User: The target is acyl-coenzyme A thioesterase 13 from leotiomyceta, an enzyme of a family that splits acyl-CoA into a fatty acid and coenzyme A. The sequence may cover only one of its domains. The binder is a 79-residue minibinder.
Target sequence: MTSTPSQPPAANDVPAESDPAAFAHVQNYIETRCNASPIYAFLFNPGLRLTHVSKGLVVARLPLTANHLNSSGSIHGSVSATIVDWAGGLAVAAWDLRDATGVSVDINISYLSGAKAGDEIEIEGRVEKCGGSLAFTHVNIYKVAADGSRGATVANGRHTKFVRSR
Starting binder: PSDLPPGGVRVSLVERNGRRSLVLDIVDEAGQYFPYSLPQELIEDPDIKAEALDLFYEILDPDQQAQFRRQAEEQFGWN

Here is the predicted structure of the unmutated complex.
């Protein structure tokens, strides 16, 4: 009963409650480390809202604006890639509340559907496994449905980080 | 990438332009493809390579773990 390689299910196991310490840590990480980068600041401010943090798991929402779109009016592939890069690091920060999340060594992304200005997306970053030197993360980007629930997958990515432990 | 059936897994060294990467290829039951990759520079360190293989195994479900173990034992002496 534990095998789940089937169709994307309804929202995967996101615990009902955040871990308050992890939430505060990731919120501070966004505000200090991430927002120091002009690329991240441009894409995520002021609309990004962190909605859940627990061990190795972050969930956030972002309203899409013209700044996120390609010439056809749909979310730009480079924006989705930047979100995968960003959320993988946040998931590692949520894993054990570390300050430095290492460097990206590989990102693989599938682009599955579109999203346009006026849509909101939900970003889920999750640590699959984290060792002393390596972290393997999985990021999913969903469109938020009209009822506020998690809708269709816009993109997903695997993000491998070199995190070297102490 | 997708010569694997649904639920299939492959671990291998993939050569591109004279450089080898350690790659875990996963295909879920719906046929979606999910690779993880590590570049040559990292896997040249045998401790990092061993950690990668251990973590790859831990990512997989039991049926996929059996496939992985056979391949990793044969290719890398991993146990």
């Amino acid at each position: 009963m534990t095998s789940t390689p089937s169709q994307p299910p309804a929202a995967n196991d996101v615990p009902a409650e955040s871990d308050p310490a992890a939430f505060a840590h990731v919120q501070n990480y966004i505000e200090t480390r991430c927002n120091a980068s002009p690329i991240y600041a441009f894409l995520f401010n002021p609309g990004l809202r962190l909605t859940h943090v627990s061990k190795g798991l972050v969930v956030a929402r972002l309203p899409l604006t013209a700044n996120h779109l390609n010439s056809s009016g749909s979310i730009h592939g480079s924006v989705s890639a930047t979100i995968v890069d960003w959320a993988g690091g946040l998931a590692v920060a949520a894993w054990d509340l570390r300050d430095a999340t290492g460097v990206s060594v590989d990102i693989n992304i599938s682009y599955l559907s579109g999203a346009k200005a006026g849509d909101e997306i939900e970003i889920e970053g999750r640590v699959e496994k984290c060792g002393g030197s390596l972290a393997f993360t999985h990021v999913n980007i969903y469109k938020v449905a009209a009822d506020g629930s998690r809708g269709a997958t816009v993109a997903n990515g695997r993000h491998t980080k070199f995190v070297r432990s102490r | 990438p997708s010569d694997l059936p649904p639920g299939g897994v492959r671990v291998s060294l993939v050569e591109r332009n004279g450089r080898r990467s350690l790659v875990l290829d996963i295909v879920d039951e719906a046929g979606q493809y999910f690779p993880y990759s590590l570049p040559q520079e990292l896997i040249e360190d045998p401790d990092i390579k061993a950690e990668a293989l251990d973590l790859f195994y831990e990512i997989l479900d039991p049926d996929q773990q059996a496939q992985f173990r056979r391949q990793a034992e044969e290719q890398f002496g991993w146990n």
What does the site look like?

Model: It is mostly a surface of target strands, with a few loop residues. Greasy side chains (Val105, Leu134, Phe136, Phe162) sit among charged ones (Glu128, Lys129, Arg158, Arg164), and the Gly131-Gly132-Ser133 loop lies alongside. The binder covers it with strand 3, around residues 34 to 38, the loop at Pro39, and two helices. Every structure and every binding effect discussed here comes from calculation; none has been tested in the laboratory.

User: Start with Pro39Ala. What does the proline do?

Model: Pro39 sits in the loop after strand 3 and rests against the target's Val105. Replacing it is predicted to weaken binding by a large margin, so the starting design remains the current lead. Ala39 has no steady contact with the target, and binder Ile59 also loses Phe136. New contacts from Pro35 and Tyr36 to the target's Asn108 and Thr137 don't make up for this in the prediction. Alanine is probably too small to fill the proline's place against Val105.

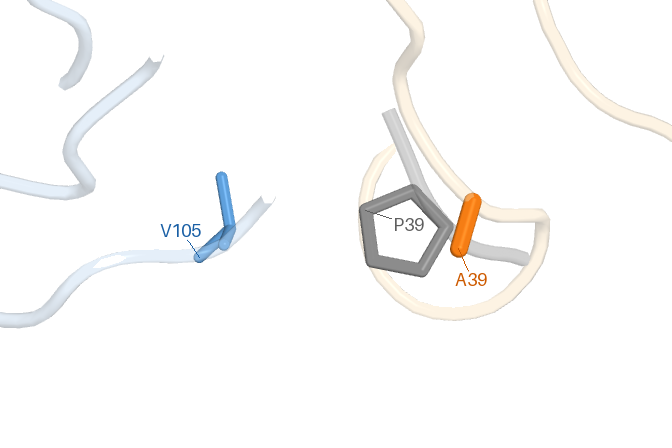
Pro39Ala in close-up, with the old side chain in gray, the new one in orange and the target's Val105 in blue. Each close-up shows one of several predicted models, with close polar atoms joined by dashes; the text goes by what most predictions agree on, which may be fewer bonds.

User: Next is Glu51Val, on helix 2. What is the glutamate touching?

Model: Glu51 lies against the target's Gly131, Gly132, Ser133 and Leu134, and its side chain hydrogen-bonds to the backbone of the last three. The valine variant comes out far behind in the prediction, and the lead stands. The model doesn't settle on a trustworthy placement for it, so no new contacts can be read. A likely reason is that valine's side chain cannot form hydrogen bonds, leaving those backbone groups without a partner.

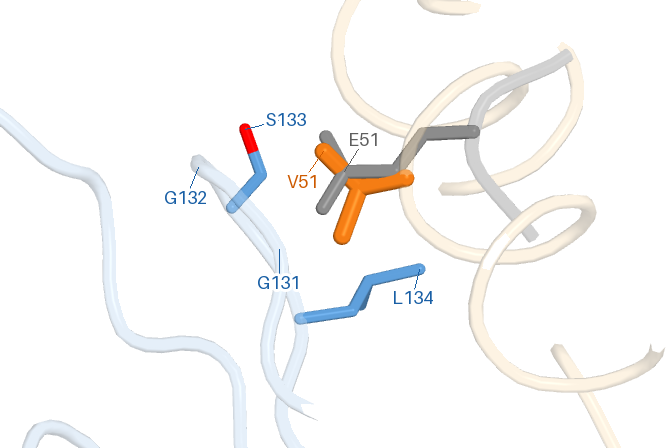
Glu51Val laid onto the earlier design's pose, beside the target's Gly131, Gly132, Ser133 and Leu134.

User: What if the acid stays but gets shorter, as in Glu51Asp?

Model: The same contacts are at stake: the glutamate's packing along Gly131 to Leu134 and its three hydrogen bonds to target backbone. Again the predicted loss is large, and Glu51 stays. Asp51 keeps just one hydrogen bond, to Ser133, while binder Ile48 loses its contact with the target's Leu134. Aspartate has the same charge but is one carbon shorter, so reach seems to matter here.

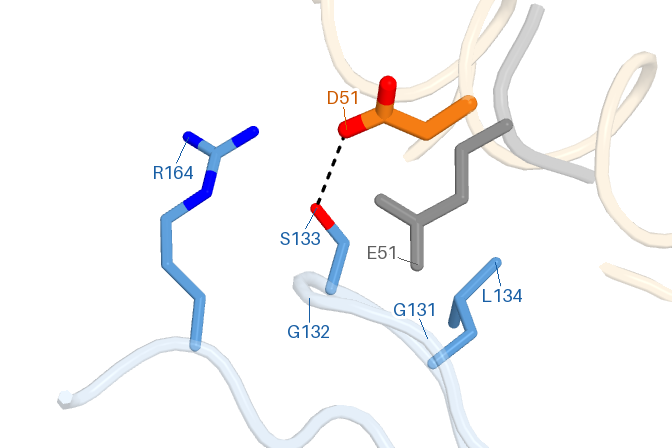
Glu51Asp beside the target's Gly131, Gly132, Ser133 and Leu134.

User: Ile48Asp puts an acid elsewhere on helix 2. What does the isoleucine contact?

Model: Ile48 packs against two greasy target residues, Leu134 and Phe162. This variant is predicted to weaken binding, and the lead is unchanged. Asp48 does find polar partners, a hydrogen bond to Ser133 and a salt bridge with Arg164. In exchange, the packing on Leu134 and Phe162 is gone, and Glu51 loses its hydrogen bond to the backbone of Leu134. The new charge probably doesn't repay the lost greasy contact.

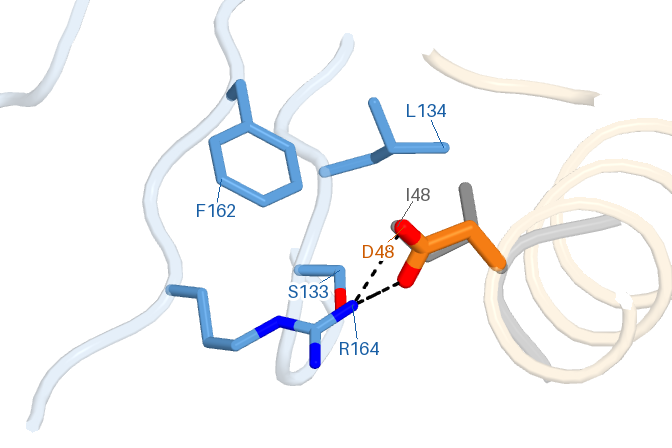
Ile48Asp beside the target's Ser133, Leu134, Phe162 and Arg164.

User: Back to position 51, with Glu51Asn. Could a neutral side chain that still forms hydrogen bonds do the job?

Model: It would have to replace the glutamate's packing on the glycine loop and its hydrogen bonds to the backbone of Gly132, Ser133 and Leu134. In the prediction it falls far behind the current lead, which keeps its glutamate. The modelled placement is too uncertain to show what Asn51 touches. Asparagine is both shorter than glutamate and uncharged, and either difference could contribute.

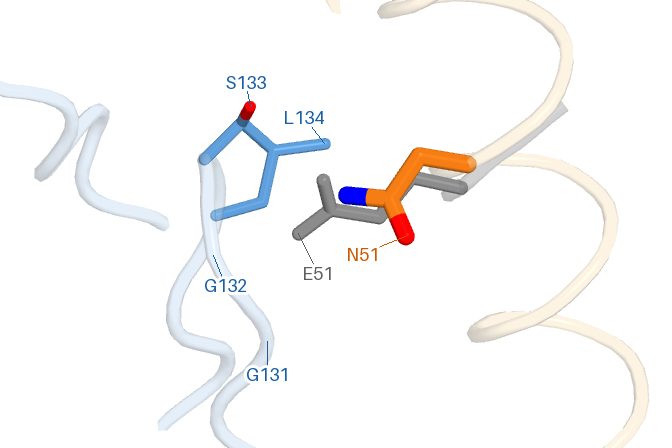
Glu51Asn beside the target's Gly131, Gly132, Ser133 and Leu134.

User: Now Ile59Met, further along helix 2.

Model: Ile59 packs on the target's Lys129 and Phe136. With methionine there, the variant comes out ahead in the prediction, so Ile59Met is carried forward into the lead. Met59 touches the same two residues. Elsewhere, binder Phe34 gains contact with His138, and Leu38 with Phe136. Methionine's longer, more flexible chain may suit this patch better, though the contacts at position 59 itself don't show why.

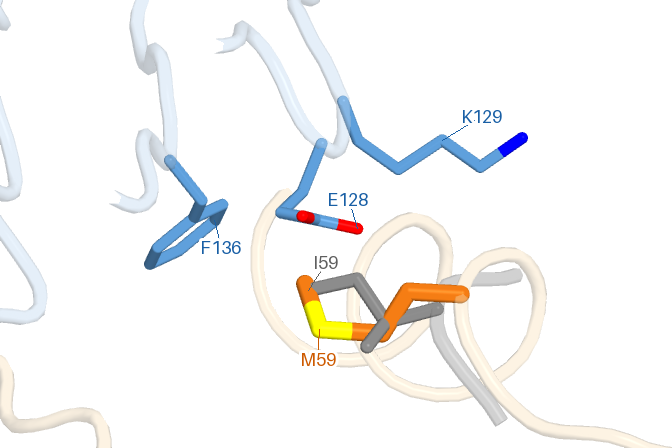
Ile59Met beside the target's Glu128, Lys129 and Phe136.

User: With Met59 in place, consider Tyr36His on strand 3. What does the tyrosine hold?

Model: Tyr36 packs on the target's Phe136 and Arg158. Histidine is predicted to weaken binding, so Tyr36 is kept. His36 still reaches Arg158 but no longer touches Phe136, and Phe34 loses His138. Ser37 gains a backbone hydrogen bond to Asp106, which doesn't rescue the variant. Histidine's ring is smaller than tyrosine's, which probably leaves Phe136 poorly covered.

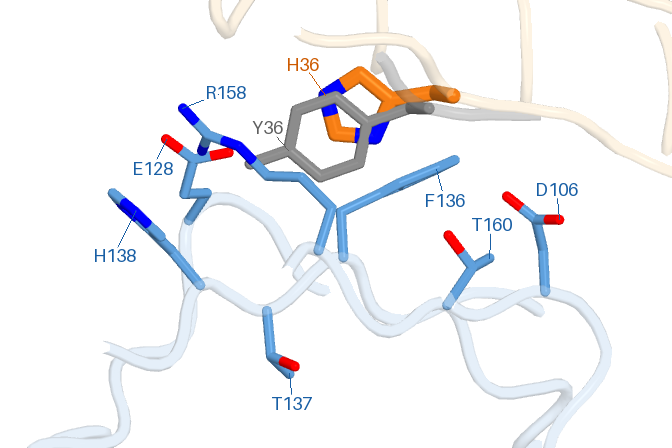
Tyr36His beside target residues including Phe136, His138 and Arg158.

User: Leu55Phe swaps one greasy side chain for a bigger one. What is the leucine packed against?

Model: Leu55, on helix 2, packs on the target's Lys129 and Phe136. The edit leaves predicted binding about the same, and the lead keeps leucine. Phe55 spreads further, adding Cys130 and Gly131, and Glu58 forms a salt bridge with Lys129. Against that, Phe34 loses His138, Leu38 loses Phe136, and Glu51 loses one hydrogen bond to the backbone of Gly132. The gains and losses may roughly cancel.

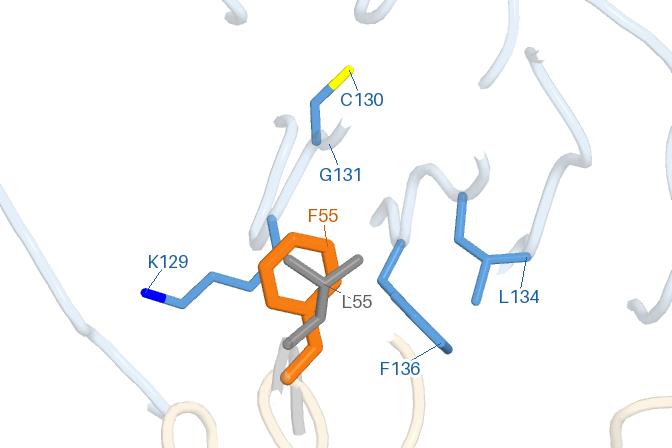
Leu55Phe beside the target's Lys129, Cys130, Gly131, Leu134 and Phe136.

User: Glu51Gln keeps the length and removes the charge. How does that compare?

Model: In this lead, Glu51 packs on Gly131, Gly132 and Ser133 and hydrogen-bonds through its side chain to the backbone of Gly132, Ser133 and Leu134. Glutamine comes out behind in the prediction, though not by the wide margin seen with valine, aspartate or asparagine. The lead is unchanged. Gln51 retains all three hydrogen bonds and loses only the packing on Gly132. Since the length is nearly the same, the missing negative charge is a plausible cause.

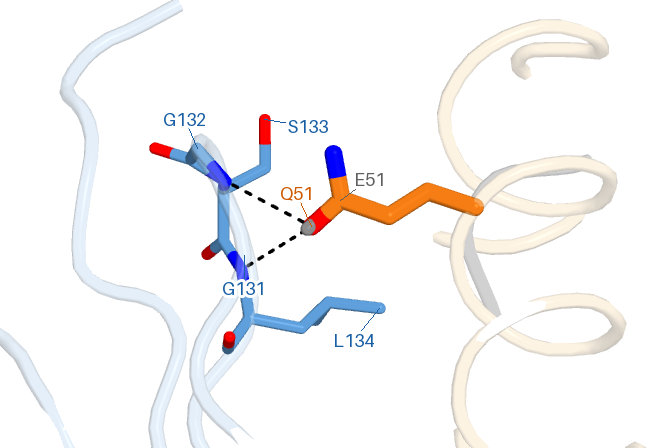
Glu51Gln, tried with Met59 in the lead, beside the target's Gly131, Gly132, Ser133 and Leu134.

User: And Tyr36Lys? There is an acid nearby on the target, but also an arginine.

Model: The tyrosine being replaced packs on Phe136 and Arg158. Lysine is predicted to weaken binding, and Tyr36 remains in the lead. Lys36 forms a salt bridge with the target's Glu128 and still packs on Phe136, but its positive charge sits close to that of Arg158. That repulsion, together with the loss of the aromatic ring, probably outweighs the salt bridge.

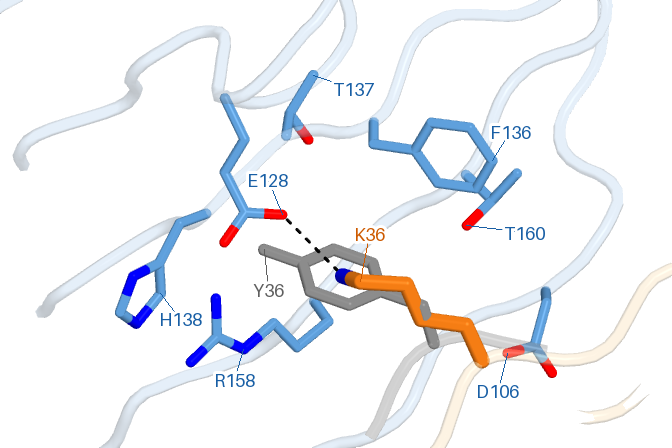
Tyr36Lys beside target residues including Glu128, Phe136 and Arg158.

User: Phe34Leu trims an aromatic side chain on strand 3. What does Phe34 touch?

Model: It packs on the target's His138 and Arg158. The leucine variant is predicted to strengthen binding, so Phe34Leu joins Ile59Met in the lead. Leu34 packs on Asn108, Ile109, Asn156, Gly157 and Arg158, and its backbone hydrogen-bonds to Arg158. Nearby, Ile26 now packs on Arg158, Pro35 gains a backbone hydrogen bond to Asn108, and the Tyr36 side chain hydrogen-bonds to the backbone of Thr137. The smaller side chain may let the strand sit closer to the target.

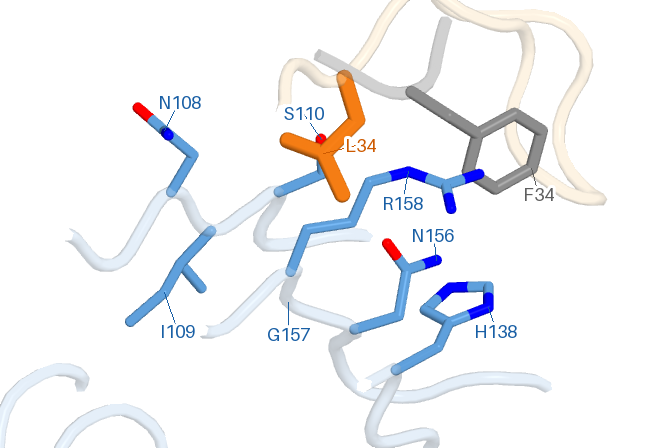
Phe34Leu beside target residues including Asn108, Ile109, Asn156, Gly157 and Arg158.

User: Glu58Arg reverses a charge on helix 2, right by a lysine. What happens?

Model: Glu58 packs on the target's Lys129, without a salt bridge in the current lead. Predicted binding barely moves, and the glutamate stays. Arg58 also packs on Lys129. Two positive charges side by side would normally be unfavorable, so the charge at this position seems to count for little.

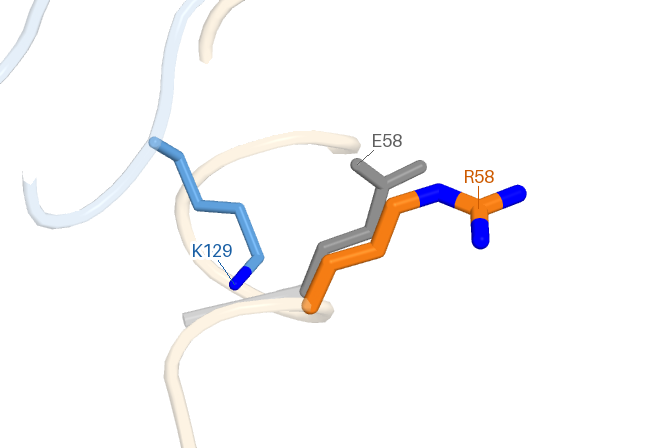
Glu58Arg beside the target's Lys129.

User: Asp28Tyr adds a large aromatic side chain on strand 2. What is the aspartate doing?

Model: Very little: it makes only slight contact with the target's Ser110, Asn156 and Arg158. The tyrosine variant comes out behind in the prediction, and Asp28 is retained. Yet Tyr28 both packs on Arg158 and hydrogen-bonds to it, with no listed loss elsewhere. The contacts don't explain this result.

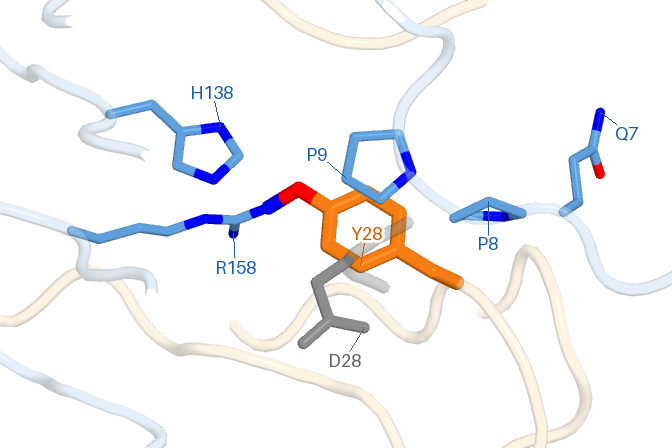
Asp28Tyr, with the old binder laid onto the new pose, beside target residues including His138 and Arg158.

User: Does Glu51Gln fare differently now that the lead has both Leu34 and Met59?

Model: Here Glu51 packs on Gly131 through Leu134 and makes its three side-chain hydrogen bonds to the backbone. Glutamine is again predicted to weaken binding, so the lead holds. Gln51 keeps the hydrogen bonds but loses packing on Gly132 and Leu134. Leu34 also shifts, gaining His138 and losing Asn108 and Ile109. As before, loss of the negative charge is a reasonable explanation.

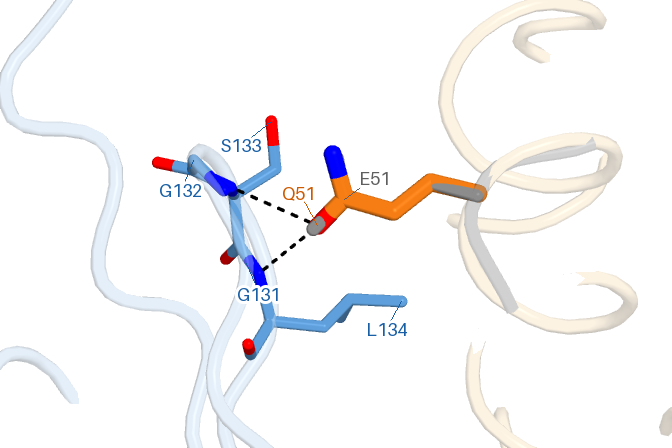
Glu51Gln, tried with Leu34 and Met59 in the lead, beside the target's Gly131, Gly132, Ser133 and Leu134.

User: Leu38Ile only moves a branch. What does Leu38 cover?

Model: This strand 3 residue packs on the target's Leu134, Phe136 and Thr160. The two versions come out level in the prediction, and leucine is kept. Ile38 touches only Phe136, and Glu51 loses its packing on Leu134, while Tyr36 gains a hydrogen bond to Glu128. Both side chains are greasy and equal in size, which may be why the difference is so small.

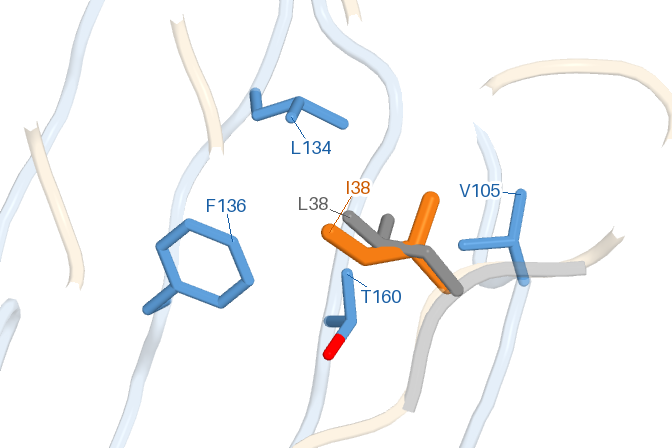
Leu38Ile beside the target's Val105, Leu134, Phe136 and Thr160.

User: Glu51Asp once more, on this newer lead?

Model: The glutamate still has its packing from Gly131 to Leu134 and its three hydrogen bonds to target backbone. Aspartate is predicted to weaken binding greatly, just as it was on the starting design, and Glu51 stays. Asp51 now makes only a faint contact with Ser133. The shorter side chain again seems unable to reach.

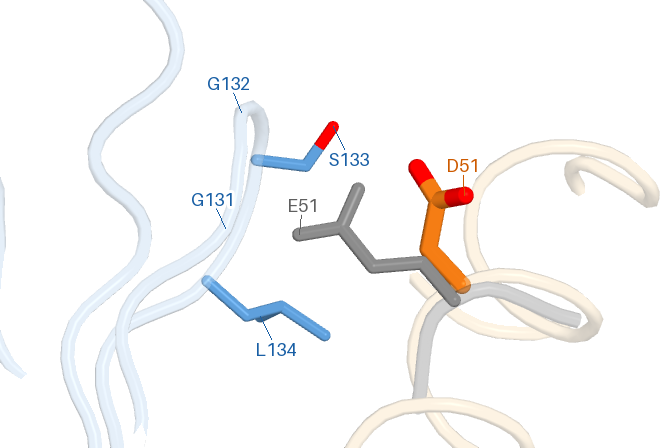
Glu51Asp, tried with Leu34 and Met59 in the lead, beside the target's Gly131, Gly132, Ser133 and Leu134.

User: Tyr36Glu would bring a negative charge near Arg158. What is Tyr36 touching now?

Model: It packs on the target's Phe136, Thr137 and Arg158, and its side chain hydrogen-bonds to the backbone of Thr137. The glutamate variant falls far behind in the prediction, leaving the lead as it was. No reliable placement emerges, so its contacts can't be described. Glutamate has no aromatic ring to set against Phe136, and any attraction to Arg158 evidently doesn't compensate in the model.

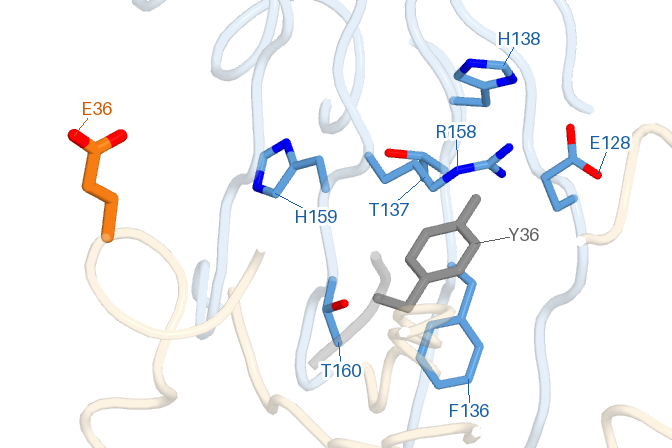
Tyr36Glu laid onto the earlier design's pose, beside target residues including Phe136, Thr137 and Arg158.

User: And Leu34Gln, a polar side chain where the leucine now sits?

Model: Leu34 packs on Asn108, Ile109, Asn156, Gly157 and Arg158, with a backbone hydrogen bond to Arg158. Glutamine is predicted to bind about equally well, and the lead keeps leucine. Gln34 gives up Ile109 but hydrogen-bonds to Ser110 and Asn156 and to the backbone of Asn156, Gly157 and Arg158. Its new polar contacts may offset the lost greasy one.

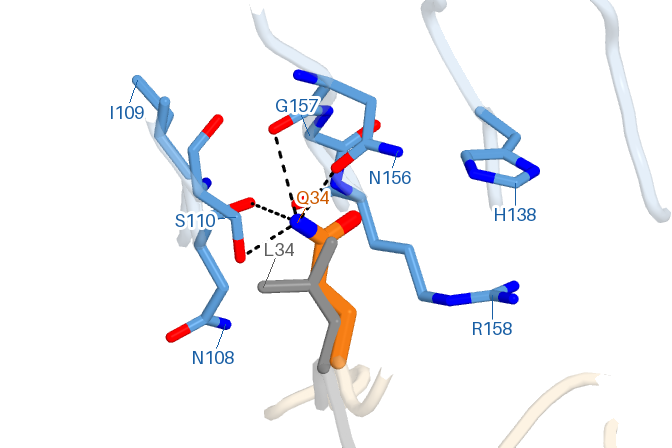
Leu34Gln beside target residues including Asn108, Ile109, Ser110, Asn156, Gly157 and Arg158.

User: So which design is the overall best?

Model: It is the starting binder with two edits, Ile59Met and Phe34Leu. Together they are predicted to strengthen binding by a large margin over the start, and the modelled interface is confident.
Best design: PSDLPPGGVRVSLVERNGRRSLVLDIVDEAGQYLPYSLPQELIEDPDIKAEALDLFYEMLDPDQQAQFRRQAEEQFGWN

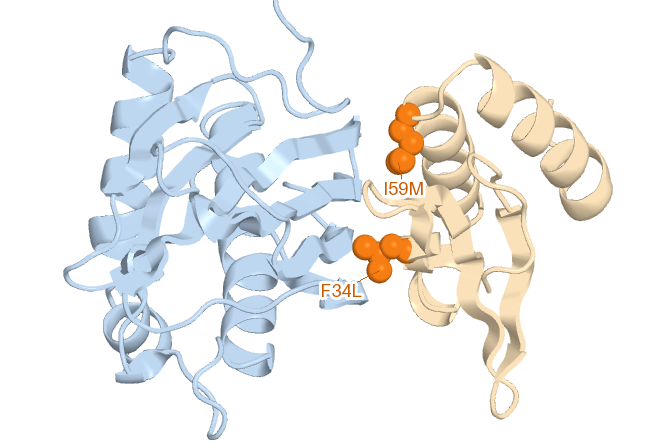
The whole final complex, target in pale blue and binder in pale orange, with the changed side chains at positions 34 and 59 as orange spheres.

User: What does this target want from a binder?

Model: The predictions favor a long acid at position 51 above all. Glutamate reaches the backbone of Gly132, Ser133 and Leu134; glutamine is the mildest loss, while aspartate, asparagine and valine are all much worse. Keep both the length and the charge.

At position 36 they favor tyrosine, packed on Phe136 and Arg158. Histidine, lysine and glutamate all lose ground, glutamate most of all, so a charge that matches a nearby partner is no substitute for the ring. Position 39 favors proline against Val105, though only alanine was compared. Position 48 favors a greasy side chain facing Leu134 and Phe162; aspartate does worse despite its salt bridge.

Position 34 favors leucine over phenylalanine, with glutamine about equal to leucine, so fit seems to matter more than greasiness there. At position 59, methionine is preferred to isoleucine beside Lys129 and Phe136, for reasons the contacts leave open.

Some positions are tolerant: leucine or isoleucine at 38, leucine or phenylalanine at 55, and glutamate or arginine at 58 all come out about even. Avoid shortening the acid at 51, placing a charge at 36 or an acid at 48, and assuming that added contacts always help: tyrosine at 28 gains them and is still predicted to bind less well.